Engineer: The target is the co-chaperonin GroES from Synechococcales: MAAVSLSVSTVKPLGDRVFVKVSESEEKTAGGILLPDTAKEKPQVGEVVQVGPGKRNDDGSRQAPEVGVGDKVLYSKYAGTDIKLSTDEYVLLSEKDILAVVN

The starting binder is a nanobody: QVQLQESGGGLVQAGGSLRLSCVASGRLDDNTAMVWFRQAPGKERKFVAAIGVGWTLYAESVKGRFTISRDNAKNTVHLQMNSLKPEDTAVYYCHSHDFKTKEHYWGKGTQVTVSS

Folding the sequences together gives this model.
Amino acid sequence: MAAVSLSVSTVKPLGDRVFVKVSESEEKTAGGILLPDTAKEKPQVGEVVQVGPGKRNDDGSRQAPEVGVGDKVLYSKYAGTDIKLSTDEYVLLSEKDILAVVN
Amino acid sequence: QVQLQESGGGLVQAGGSLRLSCVASGRLDDNTAMVWFRQAPGKERKFVAAIGVGWTLYAESVKGRFTISRDNAKNTVHLQMNSLKPEDTAVYYCHSHDFKTKEHYWGKGTQVTVSS
């Protein structure tokens, strides 16, 4: 019997969490040049692959997330929790970790 | 708590230039990214440009026309907007994000109107 493994379809972010595929694109820095490891607070760009239902308000309603599946988002490299599925890398962020949608 | 104040908006003809400023009440440190957003009437806010320590990033629609810069001594971020188009008409918002504390702060916005 094969062990159960995680996949993108089985990860359901809760609350304001957002599941992001880490990008290997040339947009890691302005102008496409990689910064040295000593650069502070390196930005990352990734693609949203799953979104949570949104933050629950005090009255029981939900505050819809400001990002959607397919959005490209800018976030800190050190933010969130890294998740590796097969050969791809993902990060589970809270909405607070996202600086901007950069489509 | 950080308070942000934008200035420099106004009415300008297409092809013209404006320089926006955003002054922060608190000290801007190495963990702070400063972002300009804009919101046209009836539209969602859209990313314009961001600056941190050692990096800048621009929306494709403004690349080559807008320049973001940062003066830490004055706790100020600028957005130089050249070759303005009617499509640039929007309220421009300054936004700060602290990577360490995860805090987000917004300014009140400044109106930019570009006439044809």

Where does it sit?

Analyst: Its CDR2 and framework cover strand residues of the target, including Pro43, Leu74, Ala100 and Val102. CDR3 lies around target Lys96 to Leu99, and CDR1 meets target loop residue Lys40. Numbering is sequential along each chain, with no antibody scheme. However plausible, these structures and binding effects are computed, not measured.

Engineer: Binder Trp55 rests on target Pro43 and Leu74, and binder Phe99 on target Glu41 and Ser76. Will GroES be bound less tightly after Trp55 to Phe with Phe99 to Tyr?

Analyst: Yes, less tightly, by prediction. No reliable pose emerges, and either the smaller ring or the added hydroxyl could be responsible.

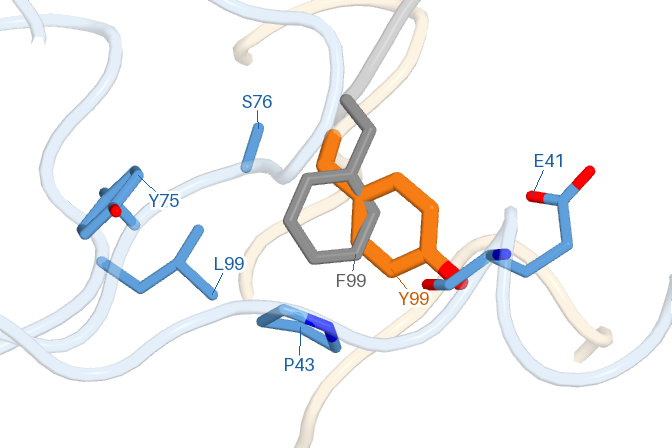
Phe99 to Tyr near target Glu41, Ser76 and Leu99, with the old side chain gray, the new one orange and target residues blue. The close-ups each come from a single predicted structure, whose polar contacts are dashed; the description keeps to bonds found in a majority of the models.

Engineer: Which way does affinity shift with Phe99 to Glu alone, replacing that CDR3 ring against target Glu41 and Ser76?

Analyst: Neither way; predicted affinity is about unchanged. Glutamate keeps touching target Ser76 and hydrogen-bonds to the backbone of target Lys77, perhaps offsetting the lost packing. Phe99 stays.

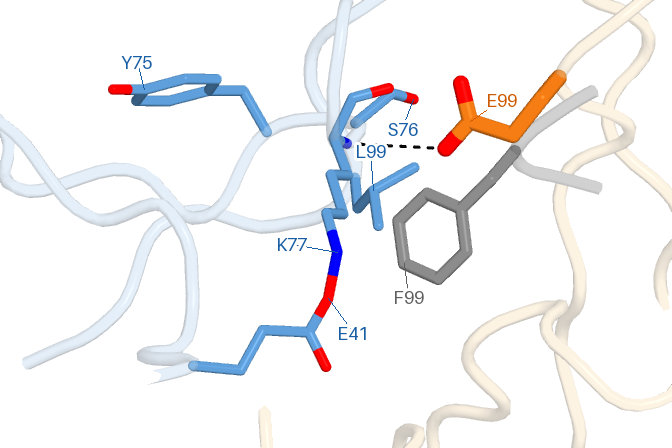
Phe99 to Glu near target Glu41, Ser76 and Lys77.

Engineer: In CDR1, Asp30 forms a salt bridge with target Lys40, and Ala33 grazes target Leu99. What happens with Asp30 to Thr plus Ala33 to Arg?

Analyst: Binding is predicted to deteriorate, with no dependable pose. Both the lost negative charge and the added bulk are possible causes.

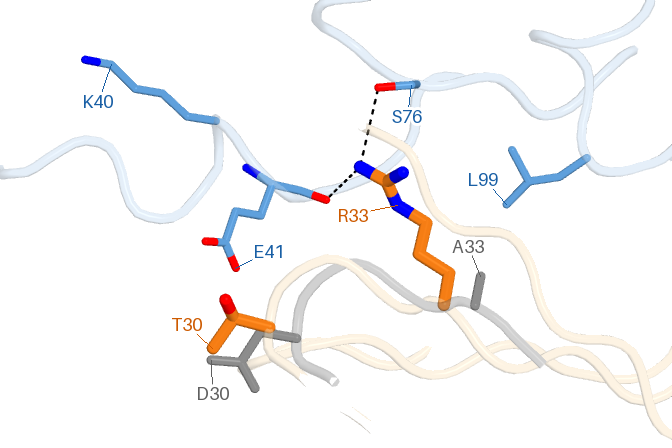
Asp30 to Thr and Ala33 to Arg near target Lys40, Glu41 and Leu99.

Engineer: Would Asp30 to Ile alone, at that same salt bridge, improve our hit?

Analyst: No, it is a predicted setback. The placement is uncertain, but isoleucine cannot pair with the charge of target Lys40, which may explain the loss.

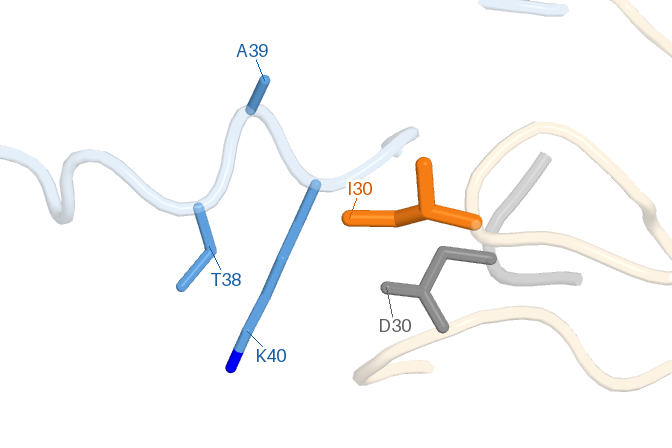
Asp30 to Ile near target Thr38, Ala39 and Lys40.

Engineer: In CDR3, His97 touches target Leu99, and His104 hydrogen-bonds to the backbone of target Lys96. How would His97 to Tyr with His104 to Arg change engagement?

Analyst: It greatly strengthens predicted engagement, making this the best design so far. Tyr97 keeps the Leu99 contact and bonds to the target backbone at Lys96, while Arg104 bonds to it at Ile98 and Leu99. The longer side chains probably reach this backbone more easily, though their shares of the gain cannot be separated.

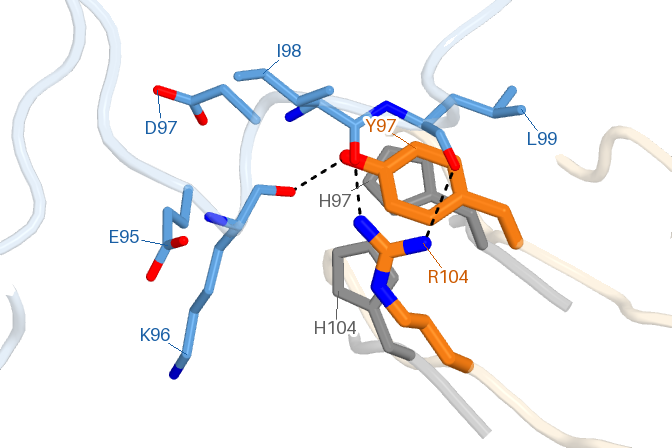
His97 to Tyr and His104 to Arg near target Lys96, Ile98 and Leu99.

Engineer: On that design, Val35 in CDR1 contacts target Leu99, and Thr56 in CDR2 brushes target Leu34. Is GroES bound less tightly after Val35 to Ile and Thr56 to Arg?

Analyst: No, about equally tightly in the prediction. Ile35 makes the same contact and Arg56 finds no lasting partner, so little seems to change. Neither mutation is kept.

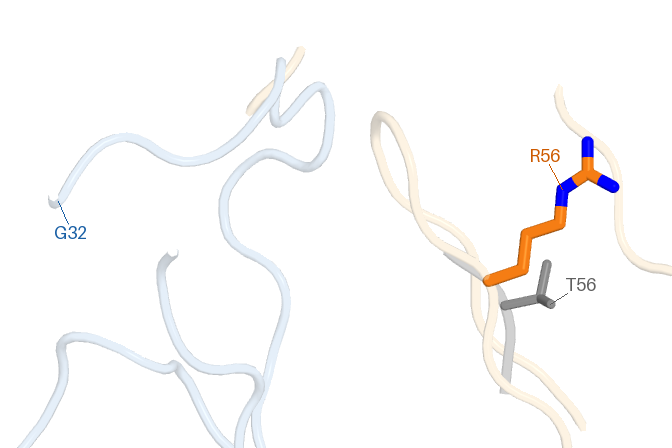
Thr56 to Arg near target Gly32.

Engineer: Binder Tyr97 bonds to the backbone of target Lys96 and leans on target Leu99. Predict the affinity shift for Tyr97 to Thr.

Analyst: Downward; computed affinity drops sharply. The mutant has no convincing pose, and threonine is probably too short to span both contacts.

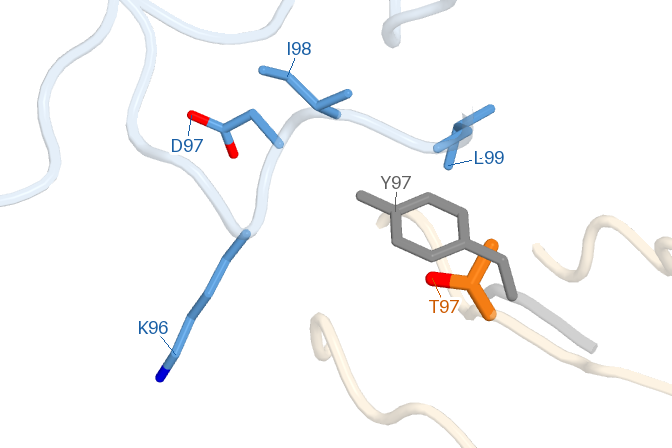
Tyr97 to Thr near target Lys96 and Leu99.

Engineer: Binder Arg104 holds the target backbone at Ile98 and Leu99. What happens with Arg104 to Tyr?

Analyst: Predicted binding deteriorates greatly. Tyrosine makes no stable contact, suggesting that a rigid ring with one hydroxyl cannot replace arginine's flexible reach and multiple hydrogen-bond donors.

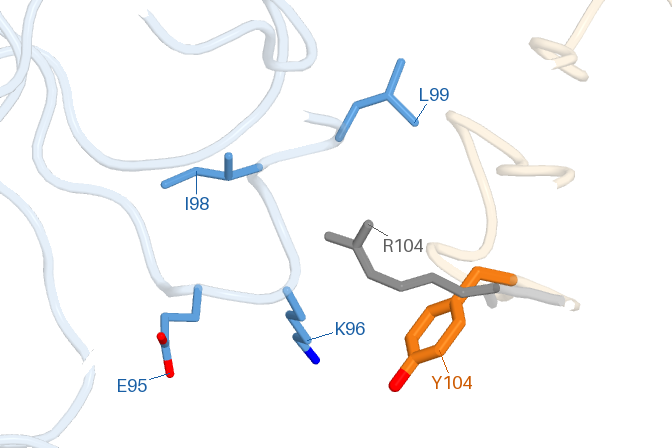
Arg104 to Tyr near target Ile98 and Leu99.

Engineer: Binder Asp30 now simply rests against target Lys40, while Tyr97 spans target Lys96 and Leu99. Would Asp30 to Met with Tyr97 to Phe be an improvement?

Analyst: No, a setback is expected. Both keep their packing, but Phe97 lacks the hydroxyl for the backbone bond, a plausible cost. Binder Val53 and Lys102 also lose their packing against target Lys40 and Lys96, respectively.

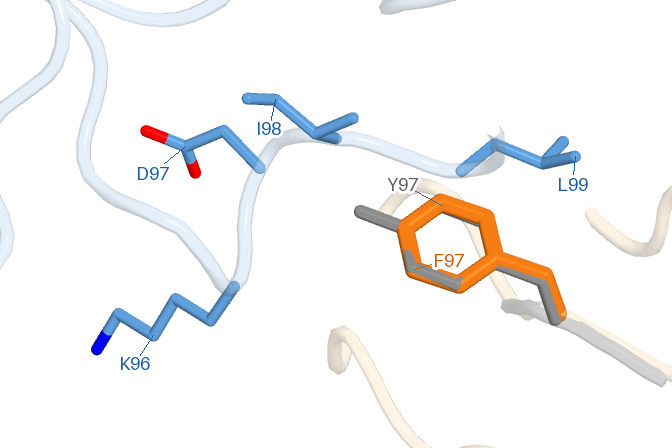
Tyr97 to Phe near target Lys96 and Leu99.

Engineer: Leu57 in CDR2 touches target Ile33 and Leu74. How would engagement change with Leu57 to Ser plus Arg104 to Met, at the bonds to target Ile98 and Leu99?

Analyst: It weakens greatly in the prediction, leaving no trustworthy pose. Serine offers little hydrophobic surface and methionine's side chain donates no hydrogen bonds, so both may contribute.

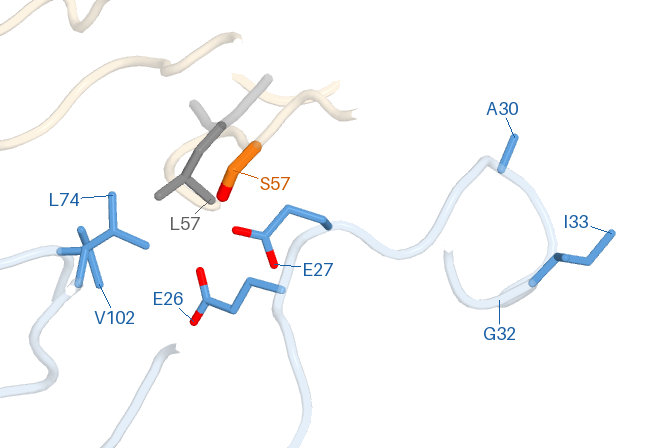
Leu57 to Ser near target Ile33, Leu74 and Val102.

Engineer: Binder Tyr97 and Arg104 together bond to the target backbone at Lys96, Ile98 and Leu99. Is GroES held less tightly after Tyr97 to Phe with Arg104 to Lys?

Analyst: Yes, far less tightly, as modelled. Phe97 lies against target Asp97 and Leu99 without its bond, Lys104 bonds only to target Ile98, and binder Lys102 slips off target Lys96. Preserving ring and charge apparently does not make up for the missing bonds.

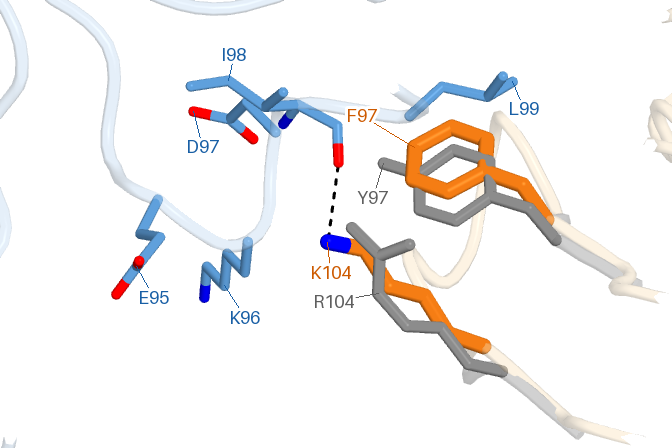
Tyr97 to Phe and Arg104 to Lys near target Lys96 through Leu99.

Engineer: Lys102 in CDR3 touches target Lys96 and forms a salt bridge with target Asp97. Where does affinity go with Lys102 to Arg plus Tyr97 to Asn, at the contacts with target Lys96 and Leu99?

Analyst: Steeply downward, by prediction, and no pose is well supported. Shortening residue 97 could suffice, as threonine suggests, but Arg102's effect is not isolated.

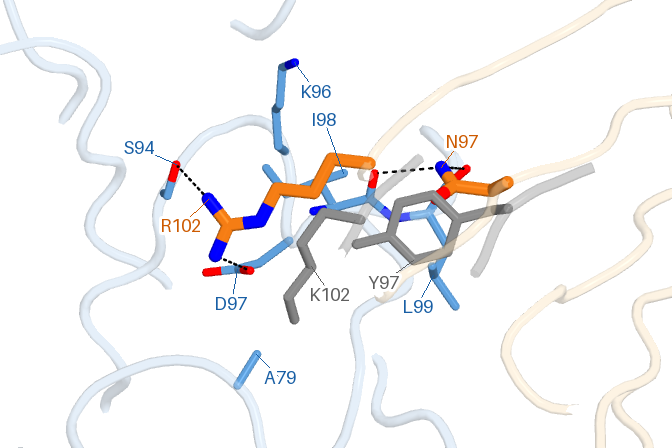
Tyr97 to Asn and Lys102 to Arg near target Lys96, Asp97 and Leu99.

Engineer: Binder Phe99 currently contacts target Glu41, Ser76 and Leu99. What happens with Phe99 to His?

Analyst: Binding is expected to deteriorate. Histidine retains only the Glu41 contact. Unlike glutamate earlier, it seems to give up packing without gaining a hydrogen bond.

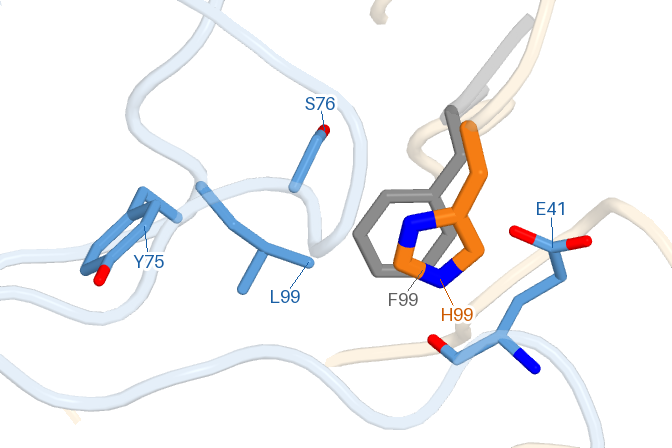
Phe99 to His near target Glu41, Ser76 and Leu99.

Engineer: Val53 in CDR2 lies against target Lys40. Would Val53 to Phe improve on the best design so far?

Analyst: No, it is predicted to be a lateral change, and valine stays. The ring only skims target Ala39, so its extra surface appears to go unused.

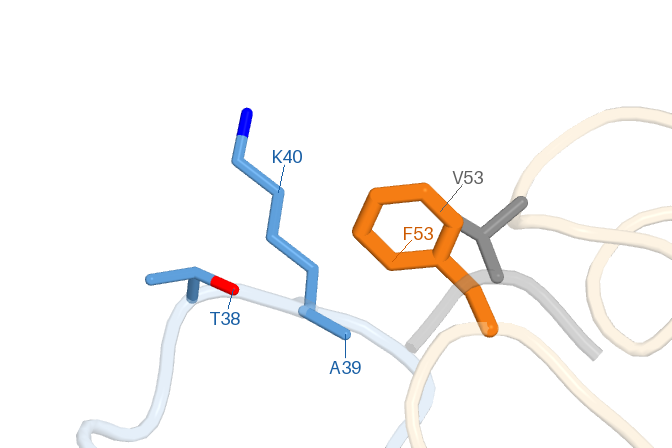
Val53 to Phe near target Ala39 and Lys40.

Engineer: Asn31 in CDR1 hardly reaches target Glu41, while Trp55 covers target Pro43 and Leu74. How would Asn31 to Thr with Trp55 to Arg change engagement?

Analyst: Modelled engagement weakens greatly, with no credible placement. Losing the broad ring over nonpolar residues is a likely cause, though Thr31 may contribute.

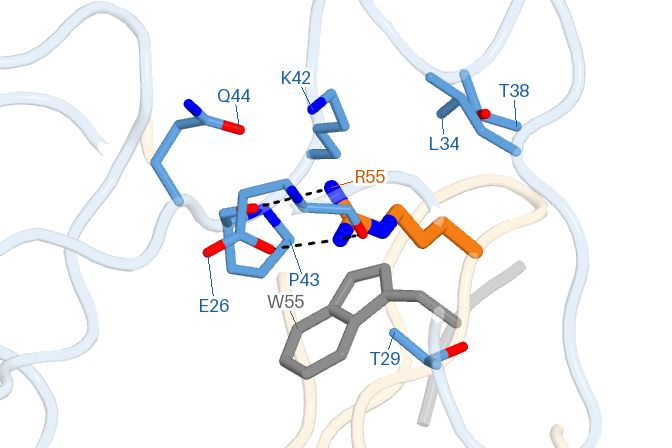
Trp55 to Arg near target Glu26, Lys42 and Pro43.

Engineer: Binder Leu57 sits against target Ile33 and Leu74. Will GroES be bound less tightly after Leu57 to Tyr?

Analyst: No, more tightly, by prediction, and this mutant becomes the best design so far. Tyr57 contacts target Val45, Leu74 and Val102, probably covering that hydrophobic patch more fully. Binder Trp55 gains a bond to the backbone of target Glu41, and target Leu99 gains contact with binder Ala33 while losing binder Phe99.

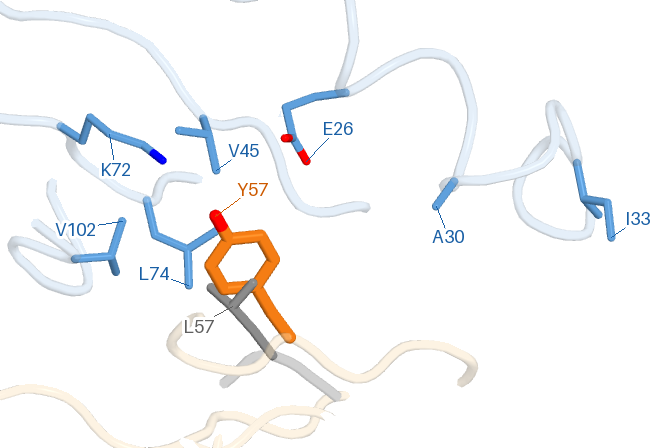
Leu57 to Tyr near target Val45, Leu74 and Val102.

Engineer: With Tyr57 kept and binder Ala33 against target Leu99, predict the shift for Ala33 to Leu.

Analyst: Downward; expected affinity falls a long way. No clear pose remains, but a bulky, branched side chain may crowd a spot that alanine already fills.

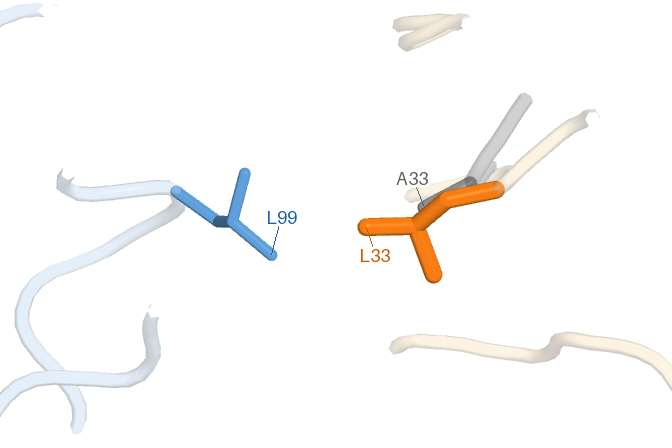
Ala33 to Leu near target Leu99.

Engineer: Binder Asp30 still touches target Lys40, and Tyr97 still spans target Lys96 and Leu99. What happens with Asp30 to Gly plus Tyr97 to Asn?

Analyst: Predicted binding deteriorates severely. Gly30 only grazes target Glu41, and Asn97 keeps the packing but loses the bond. Binder Arg104 trades its backbone bond at target Leu99 for others at Glu95 and Lys96, while binder Val35 and Val53 lose packing. The rearrangement apparently fails to compensate.

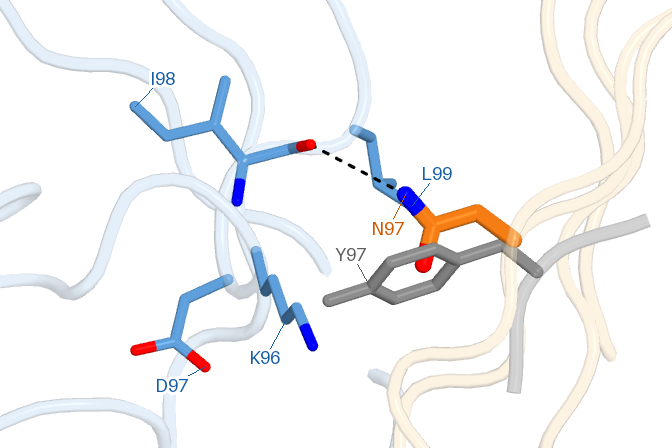
Tyr97 to Asn near target Lys96 and Leu99.

Engineer: Would Asp30 to His with Ala33 to Glu, at the contacts with target Lys40 and Leu99, improve our hit?

Analyst: No, the prediction is a setback. His30 has no consistent partner, while Glu33 still reaches target Leu99, perhaps fitting more flexibly than leucine. Binder Trp55 gains packing, but binder Val53, Trp55 and Phe99 lose contacts at target Lys40 or Glu41, which may outweigh that.

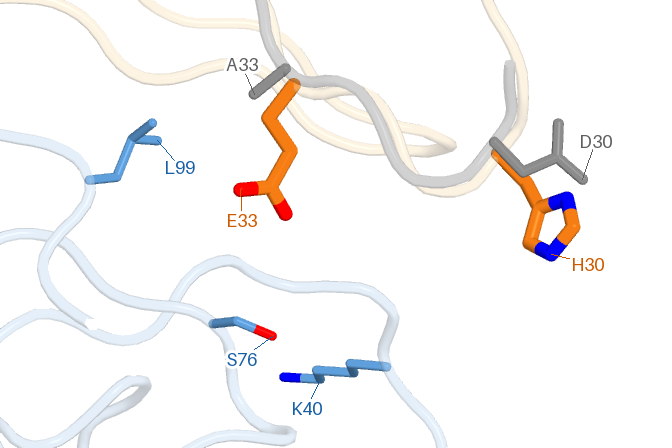
Asp30 to His and Ala33 to Glu near target Lys40, Ser76 and Leu99.

Engineer: Which design is best overall?

Analyst: The one carrying Leu57 to Tyr, His97 to Tyr and His104 to Arg. It is predicted to bind far better than the start, with moderate confidence in its interface. Its sequence is: QVQLQESGGGLVQAGGSLRLSCVASGRLDDNTAMVWFRQAPGKERKFVAAIGVGWTYYAESVKGRFTISRDNAKNTVHLQMNSLKPEDTAVYYCHSYDFKTKERYWGKGTQVTVSS

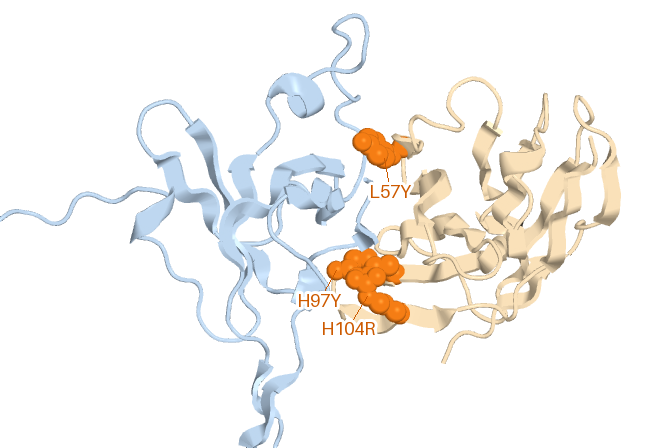
The whole final complex, with the target pale blue, the binder pale orange and the changed side chains Tyr57, Tyr97 and Arg104 as orange spheres.

Engineer: What does this target want from a binder?

Analyst: The predictions favor long hydrogen-bond donors that reach the target backbone from Lys96 to Leu99, namely binder Tyr97 and Arg104, with Lys102 alongside pairing with target Asp97. They also favor broad aromatics on the nonpolar strands: Tyr57 over target Val45, Leu74 and Val102, and probably Trp55 over target Pro43, although it is only ever changed alongside another residue.

They support keeping binder Ala33 small beside target Leu99 and retaining Asp30 near target Lys40. Binder position 99 accepts phenylalanine or, in the starting design, glutamate, but fares worse with histidine. Extra bulk at binder positions 35, 53 and 56 brings no predicted gain. Above all, avoid crowding position 33 or giving up the backbone bonds from positions 97 and 104, even through mutations that look conservative.